# Redesigning a minibinder against a Streptomyces carrier domain-containing protein

Our target was a carrier domain-containing protein from Streptomyces, possibly a single domain of it.

Target sequence: MNSRDDITAVVHDTLNEILKDAEFDPVSFTGAERITDIGFTSLLLARLIIQLEAALGADPFEERYVVSDIRTVDELIDAYRQTLQASAVG

Starting binder: SKKIIELLAKLAKASPKEYSEIFKELVVEIDREELDEDEFVVVVEEFAKLNGVDADEIKEILKDGDLDEKKKKFIKIIKVFYDEYKKEAKKNN

Computed backbone of the complex, before any changes:
């Protein structure tokens, strides 16, 4: 089941898993947080994308989206939602 | 692996017009069957050096899966690193 709420939970949990491994405190996400402000640049961002593909079965940045155009947590969630919806139709 | 290392160095210096072509060639070379696991580790270490990141962090991301899967993940890592370069280069023109 890939409702927006289910995707949101996976994205929030994955963000906090990576933050915990980097020894940061977990974040209670509203969705407005800028991904770069919470520390996800370069290698951590790549790790996030790889882990989200493993959890959700989609990679929005293979073709559909440019990673630098995604700024907030909600935009990230929506990129996954749109990509998963496109896969379900096709 | 010397060709892949040359391509990584070229990609780091590429103009916006050159980037897509160099990246496509890099993907082909990484995906070659002749690139064994020992050579792949050397390529990962060189990428880390060129980009000022800890090679062990990359290896941790790549630890699971067979060599083909590791190569695919590595290509995604490269793409993320150079995605901002492509956007920044467009701004400068």
């Amino acid at each position: 089941m890939n409702s927006r709420d289910d995707i949101t939970a996976v994205v929030h949990d994955t963000l906090n898993e990576i933050l915990k491994d980097a020894e940061f405190d977990p974040v209670s996400f509203t969705g407005a947080e800028r991904i770069t402000d919470i520390g996800f640049t370069s290698l951590l961002l790549a790790r996030l994308i790889i882990q989200l593909e493993a959890a959700l079965g989609a990679d929005p940045f293979e073709e559909r989206y440019v990673v630098s155009d995604i700024r907030t947590v909600d935009e990230l969630i929506d990129a996954y939602r749109q990509t998963l919806q496109a896969s379900a139709v096709g | 692996s010397k060709k892949i290392i040359e391509l990584l160095a070229k990609l780091a210096k590429a103009s916006p017009k050159e980037y897509s072509e160099i990246f496509k060639e890099l993907v082909v070379e990484i995906d070659r069957e002749e690139l064994d696991e020992d050579e792949f580790v050397v390529v990962v270490e060189e990428f880390a050096k060129l980009n000022g990141v800890d090679a062990d962090e990359i290896k941790e991301i790549l630890k699971d899966g067979d060599l083909d899967e590791k190569k695919k993940k590595f290509i995604k890592i490269i793409k993320v690193f150079y995605d901002e370069y492509k956007k920044e280069a467009k701004k400068n023109n």

Every structure and effect you will meet here was computed, and none was measured in the laboratory.

## I77N, K79N, D83M and K87N

The first mutant carried I77N, K79N, D83M and K87N in binder helix 5, and predicted binding was much weaker. It could not be placed reliably on the target, so we had no new contacts to read. I77 had rested against target A46 and I50, a greasy patch that may suit polar asparagine poorly.

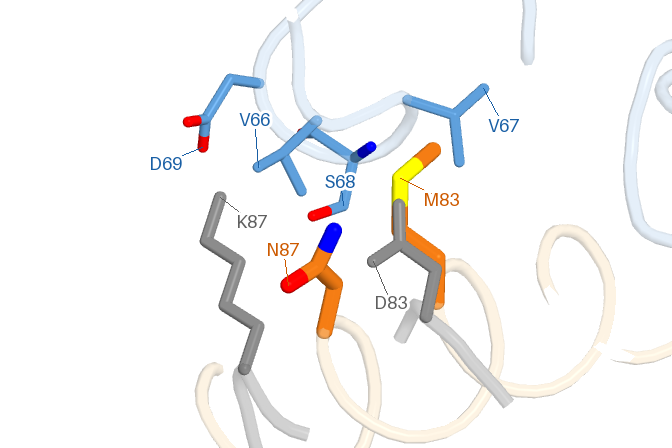
D83M and K87N, laid onto the earlier pose near target V66 to D69, with old side chains gray, new ones orange and target residues blue. These views use one predicted model apiece and draw its polar contacts as dashes; the description keeps to bonds found in a majority of the models.

## E84M

E84M, alone in helix 5, was predicted to strengthen binding. The glutamate had lacked a steady partner, whereas methionine lay against target S42, L45, V67 and S68. Its flexible, nonpolar chain presumably covered that surface well enough to outweigh two losses: binder I58's packing against target L43, and binder K87's hydrogen bond to the target S68 backbone. This mutant became our baseline, the design to beat.

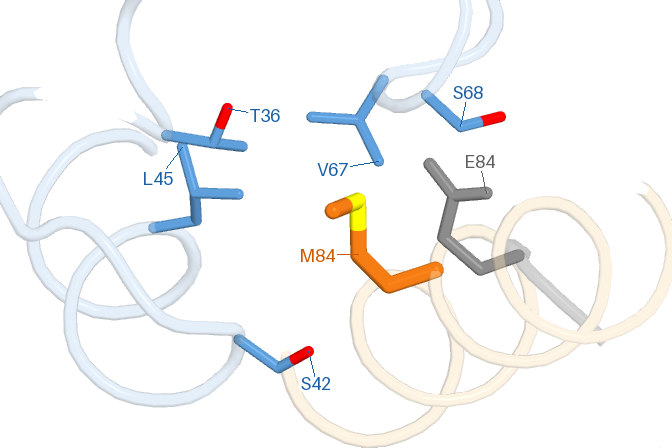
E84M beside target S42, L45, V67 and S68.

## E57M, I61A, K73L and K87F

With E57M, I61A, K73L and K87F, the modelled interaction got much weaker. No trustworthy pose emerged. I61, in binder helix 4, had leaned on target L43 and R47, and alanine may have been too short to stand in for it.

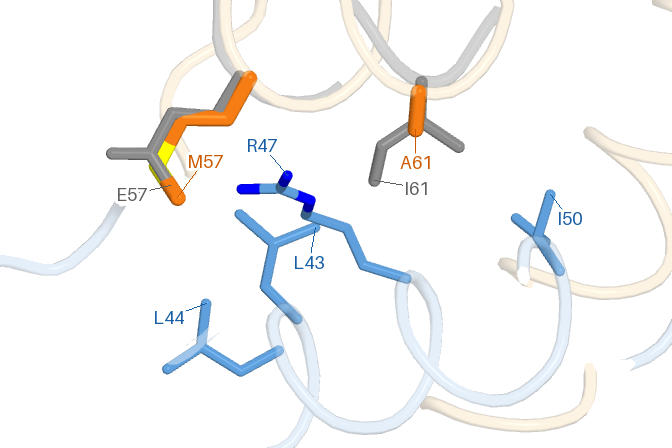
I61A and E57M near target L43, L44, R47 and I50.

## K76R

What about trading one positive charge for another? K76R, in helix 5, was predicted to weaken binding. Lysine had formed salt bridges with target E53 and D59. Arginine kept the D59 bridge and touched target I49, but let go of E53, which suggested that lysine fitted this acidic pair better.

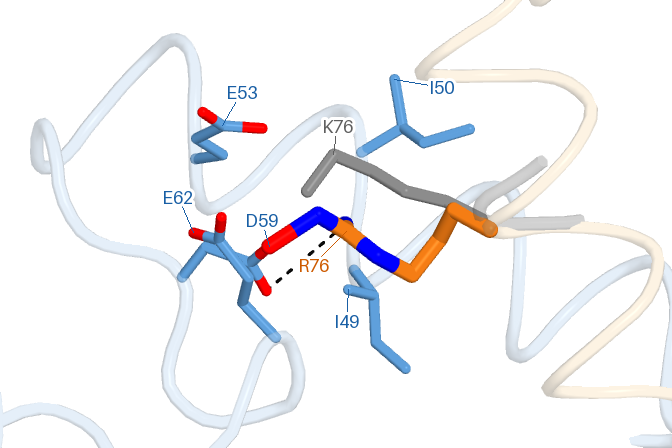
K76R with target I49, E53 and D59.

## E60Q, I61S and V80A

Next came E60Q, I61S and V80A, and predicted binding fell far below the baseline's. The pose was too uncertain to interpret. V80, in helix 5, had sat against target S42, L45 and A46, so shrinking it along with I61 plausibly stripped nonpolar packing from both contacting helices.

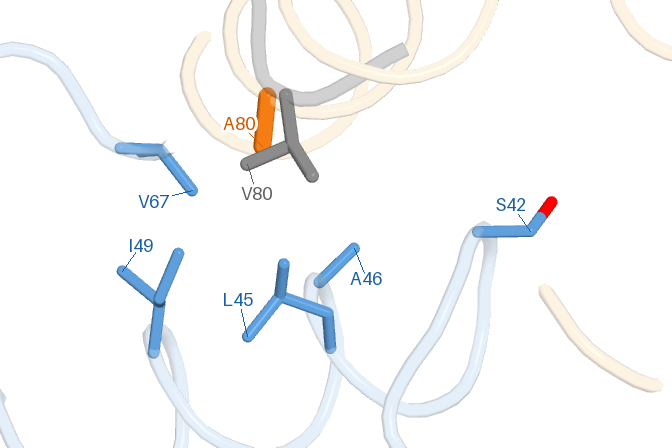
V80A facing target S42, L45 and A46.

## V80N, F81I and D83F

The helix 5 replacements V80N, F81I and D83F were predicted to weaken binding greatly. Again we had no dependable pose. V80 had turned polar, the F81 ring that met target S42 and L43 was gone, and D83 had grown bulky beside target V66 and V67. Any of these could have mattered.

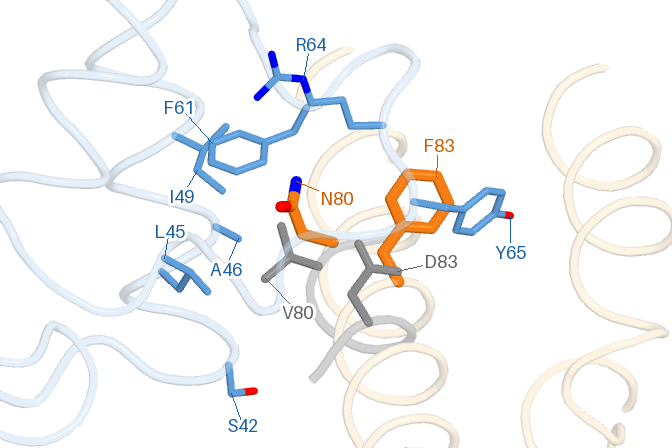
V80N and D83F near target S42, L45, A46 and F61.

## E57F, K73Y, K76R and F81D

Combining E57F, K73Y, K76R and F81D made the modelled interaction much weaker. F57 reached target L43 and L44, and Y73 stayed on target I50. But R76 again missed target E53, and D81, although hydrogen-bonded to target S42, gave up L43. Putting a charge where a ring had covered leucine was probably costly.

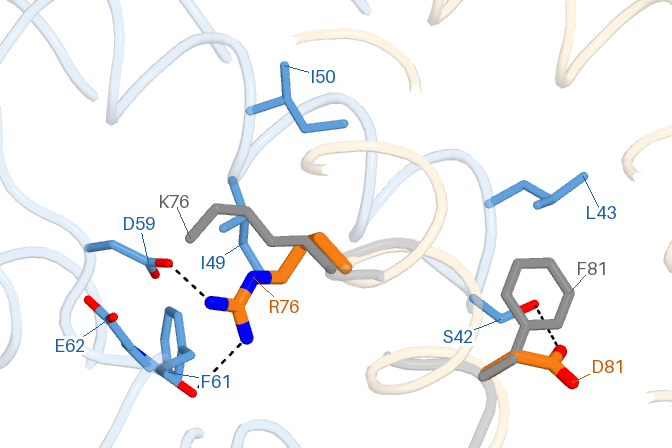
K76R and F81D with target S42, L43 and D59.

## I58A, I61T and D83E

For I58A, I61T and D83E, predicted binding was far weaker. T61 kept target R47 but lost L43, and binder E57 slipped off that leucine too. E83 hydrogen-bonded to the target V67 backbone, so thinner packing along helix 4 seemed the likelier explanation.

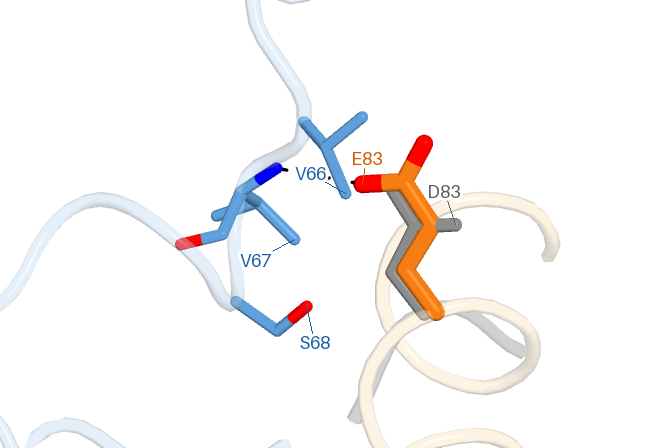
D83E beside target V66, V67 and S68.

## E60D, K73M and K79Y

The mutant with E60D, K73M and K79Y had weaker predicted binding. Yet D60 gained a salt bridge to target R47, M73 stayed on target I50, and Y79 reached target V67. Binder D83 shifted from target V66 toward S68. These contacts offered no clear explanation for the decline.

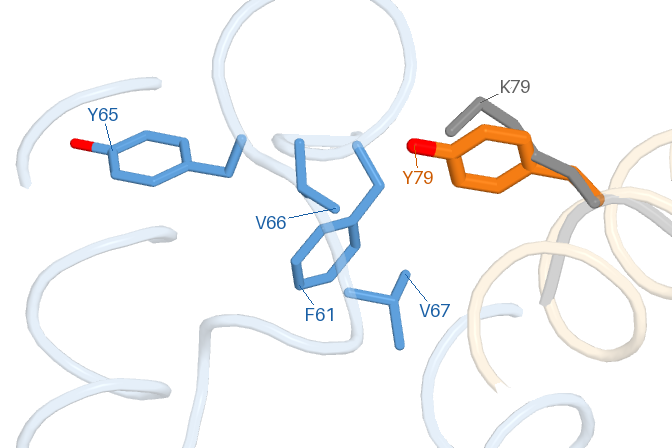
K79Y near target F61, Y65, V66 and V67.

## V80Q

V80Q by itself was predicted to weaken binding sharply. Glutamine left valine's seat on target S42, L45 and A46 and lay against I49 and V67 instead. Nearby, binder D83 lost target V66, and binder M84 lost target S68. Here we could blame one replacement, and the longer, polar chain apparently suited this mostly nonpolar spot badly.

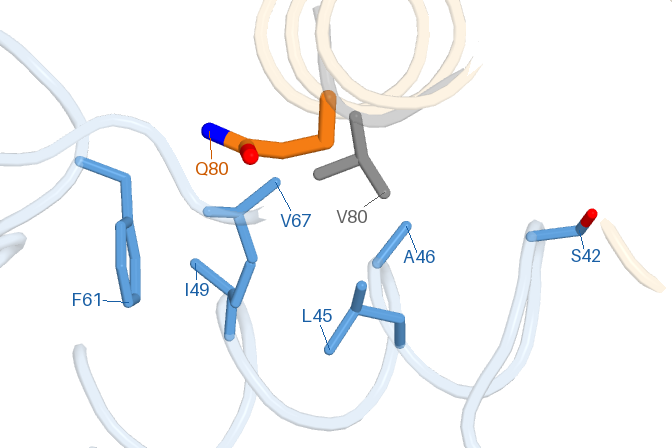
V80Q among target S42, L45, A46, I49 and V67.

## E57R, I58Q, K76T and F81Y

The modelled interaction got much weaker with E57R, I58Q, K76T and F81Y. T76 touched target I49 and I50, but had no charge to offer E53 and D59. Y81 only grazed target S42, and R57 only grazed target L43. Q58 did settle against that leucine, apparently too little compensation.

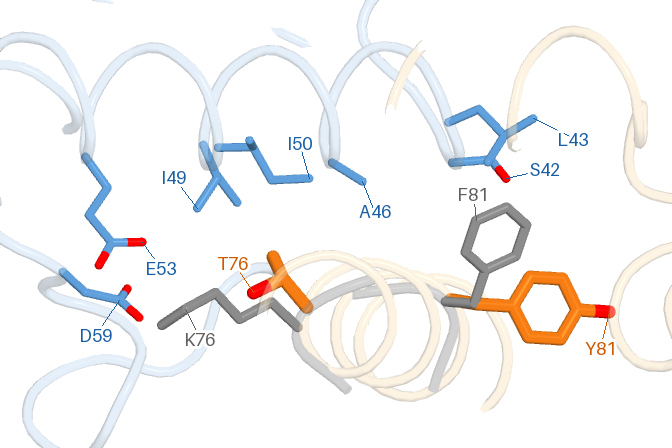
K76T and F81Y with target S42, L43, I49, I50, E53 and D59.

## E60D, K73Y, D83N and M84R

Together, E60D, K73Y, D83N and M84R were predicted to weaken binding. D60 again paired with target R47, and Y73 held target I50. However, N83 kept only target V67, and R84 exchanged methionine's broad packing for a hydrogen bond to target S42. That fitted the idea that binder position 84 preferred a nonpolar chain.

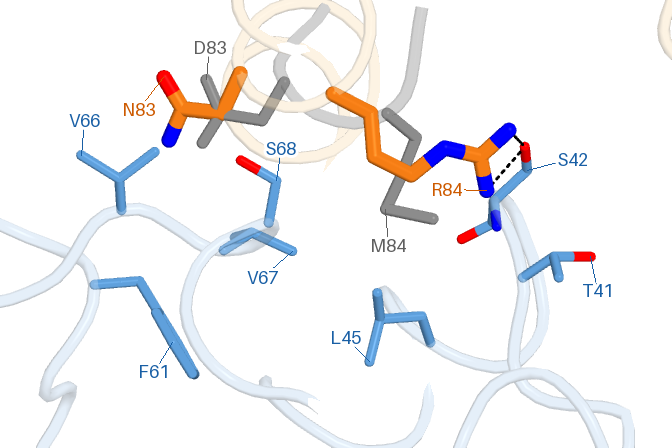
M84R and D83N near target S42, L45, V66, V67 and S68.

## K2S, S15K and E60D

With K2S, S15K and E60D, predicted binding was stronger. Binder positions 2 and 15, in helix 1 and a loop, had no lasting target contact before or after. In helix 4, E60 had merely brushed target R47, but the shorter D60 formed a salt bridge with it, and binder E57 joined in.

That pairing was a plausible source of the gain, although E60D was never tested alone and had also appeared in two losing mutants. All three replacements entered the baseline.

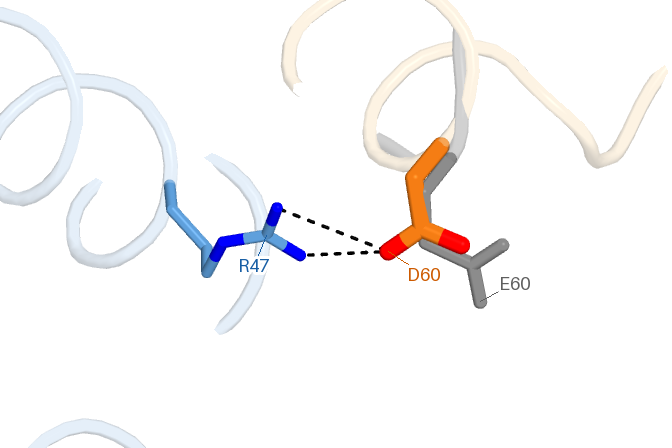
E60D beside target R47.

## K76H, I77V, V80F and D83E

Back in helix 5, K76H, I77V, V80F and D83E left the modelled interaction far weaker. H76 offered a hydrogen bond to target D59 in place of lysine's salt bridges, and V77 scarcely reached target A46 and I50. F80 spread onto target I49, F61 and V67, while binder I61 lost target I50 and binder F81 lost target L43. Perhaps the large ring disturbed the surrounding fit.

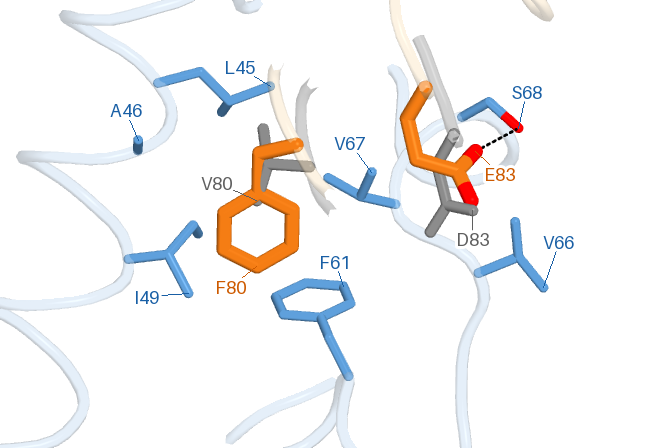
V80F and D83E with target A46, I49, F61 and V67.

## L67M, K72R, D83E and K87A

Also in helix 5, L67M, K72R, D83E and K87A were predicted to strengthen binding. K72 had had no steady partner, but R72 formed a salt bridge with target E53. E83 stayed against target V66 and V67, with a hydrogen bond to the V67 backbone in place of one to S68. A87 largely withdrew from target S68, and M67 made no stable contact.

The new charge pair may have helped, but we could not divide the credit. All four were carried into the baseline.

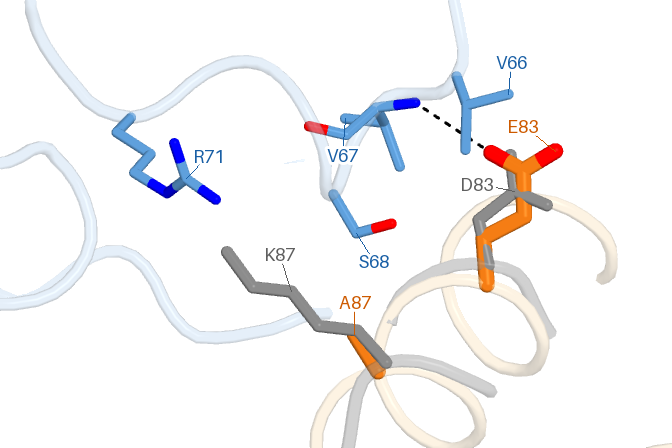
D83E and K87A near target V66, V67 and S68.

## E57F, R72E and A87F

Predicted binding was weaker after E57F, R72E and A87F. F57 lay across target L43, L44 and R47, and F87 met target S68. But position 57 lost its salt bridge to target R47, and E72 put a negative charge beside target E53. The added packing apparently failed to repay the electrostatic cost.

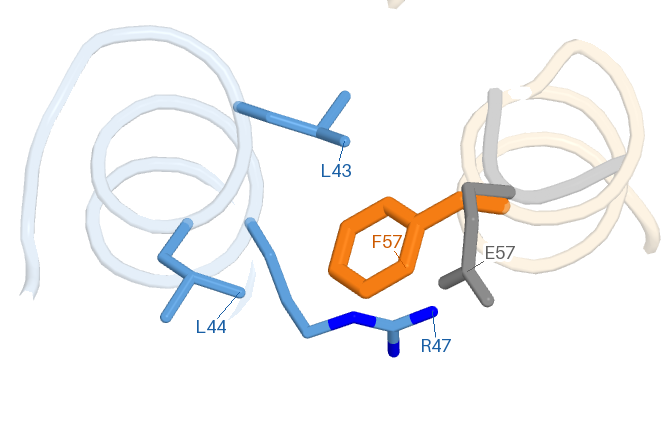
E57F with target L43, L44 and R47.

## K49E, E57D, I58A and K73R

K49E, E57D, I58A and K73R left predicted binding about the same, so the baseline stood. D57 only skimmed target L43 and R47, while binder V53 and I61 took up packing against that leucine, possibly compensating. R73 kept target I50, A58 remained marginal, and E49, in helix 3, had no steady target partner.

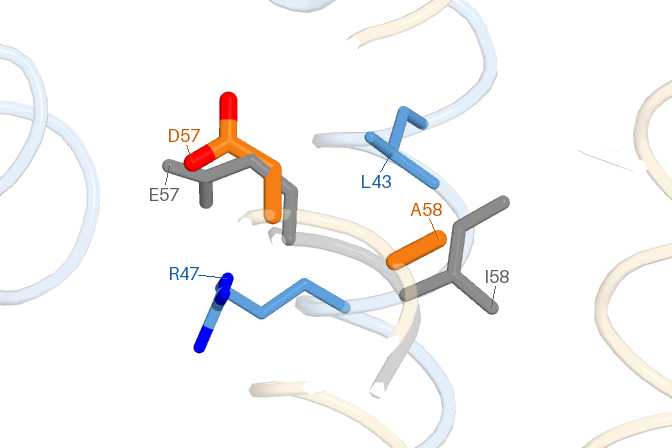
E57D and I58A near target L43 and R47.

## D31L

With D31L, in helix 2, the modelled interaction was essentially unchanged. Neither side chain engaged the target steadily, which probably explained the indifference. The replacement was not kept.

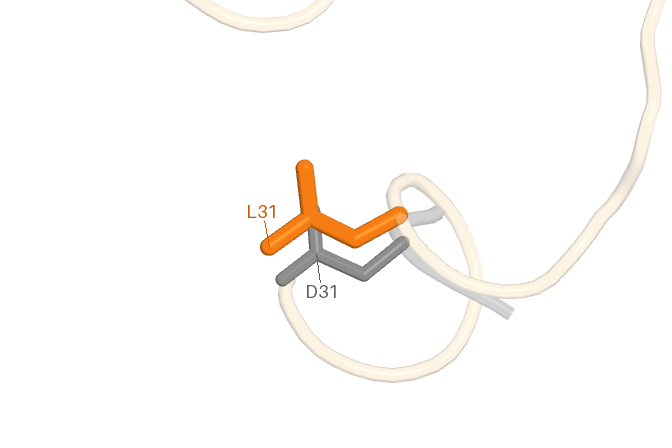
D31L, with no target residue close enough to draw.

## V80I

V80I made no appreciable difference to predicted binding. Isoleucine kept target A46, released S42, and picked up L45 and I49. Being branched and nonpolar like valine, it seemed to be tolerated where glutamine had not been. The baseline kept valine.

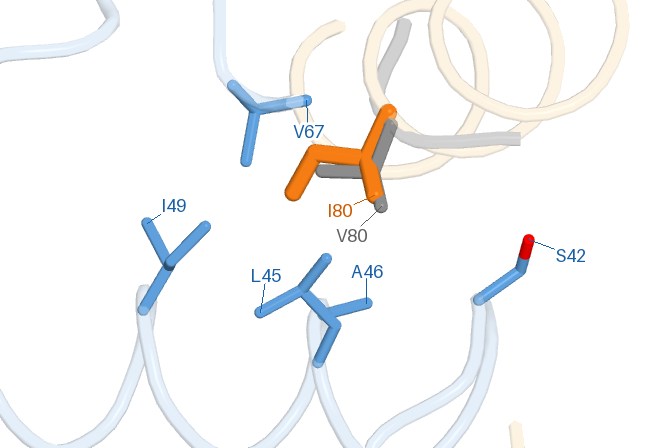
V80I among target S42, L45, A46 and I49.

## K2S, S15K, E60D, L67M, K72R, D83E, E84M and K87A

The best design carried these eight replacements. Its predicted binding was much stronger than the starting binder's, and its interface was modelled with confidence.

Final binder: SSKIIELLAKLAKAKPKEYSEIFKELVVEIDREELDEDEFVVVVEEFAKLNGVDADEIKDILKDGDMDEKKRKFIKIIKVFYEMYKAEAKKNN

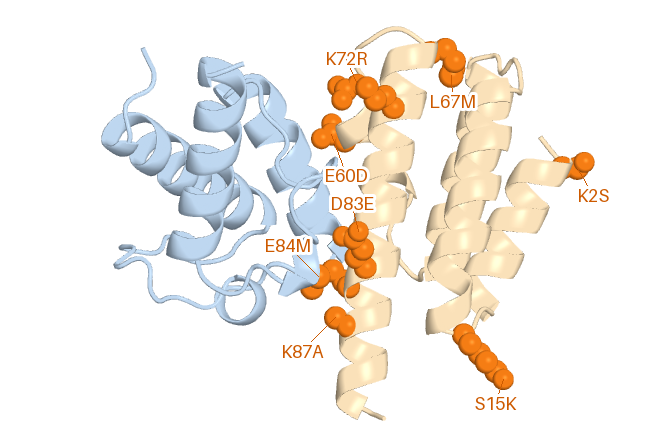
The whole final complex, with the target pale blue, the binder pale orange and side chains that differ from the start as orange spheres.

So what did this target want? The predictions favored a nonpolar core on binder helices 4 and 5: I61 and I77 against target I50, F81 over target S42 and L43, valine or isoleucine at 80 against target A46, and methionine at 84 reaching target L45 and V67. Single replacements supported the choices at 80 and 84, while the others rested on combined mutants.

Around that core, they favored complementary charges, with binder D60 and E57 facing target R47, binder R72 facing target E53, and lysine rather than arginine at 76, spanning target E53 and D59. Binder K79 and E83 added hydrogen bonds to the target backbone.

They argued against shrinking the core side chains or making them polar, placing an acid beside target E53, and giving up salt bridges for extra aromatic packing.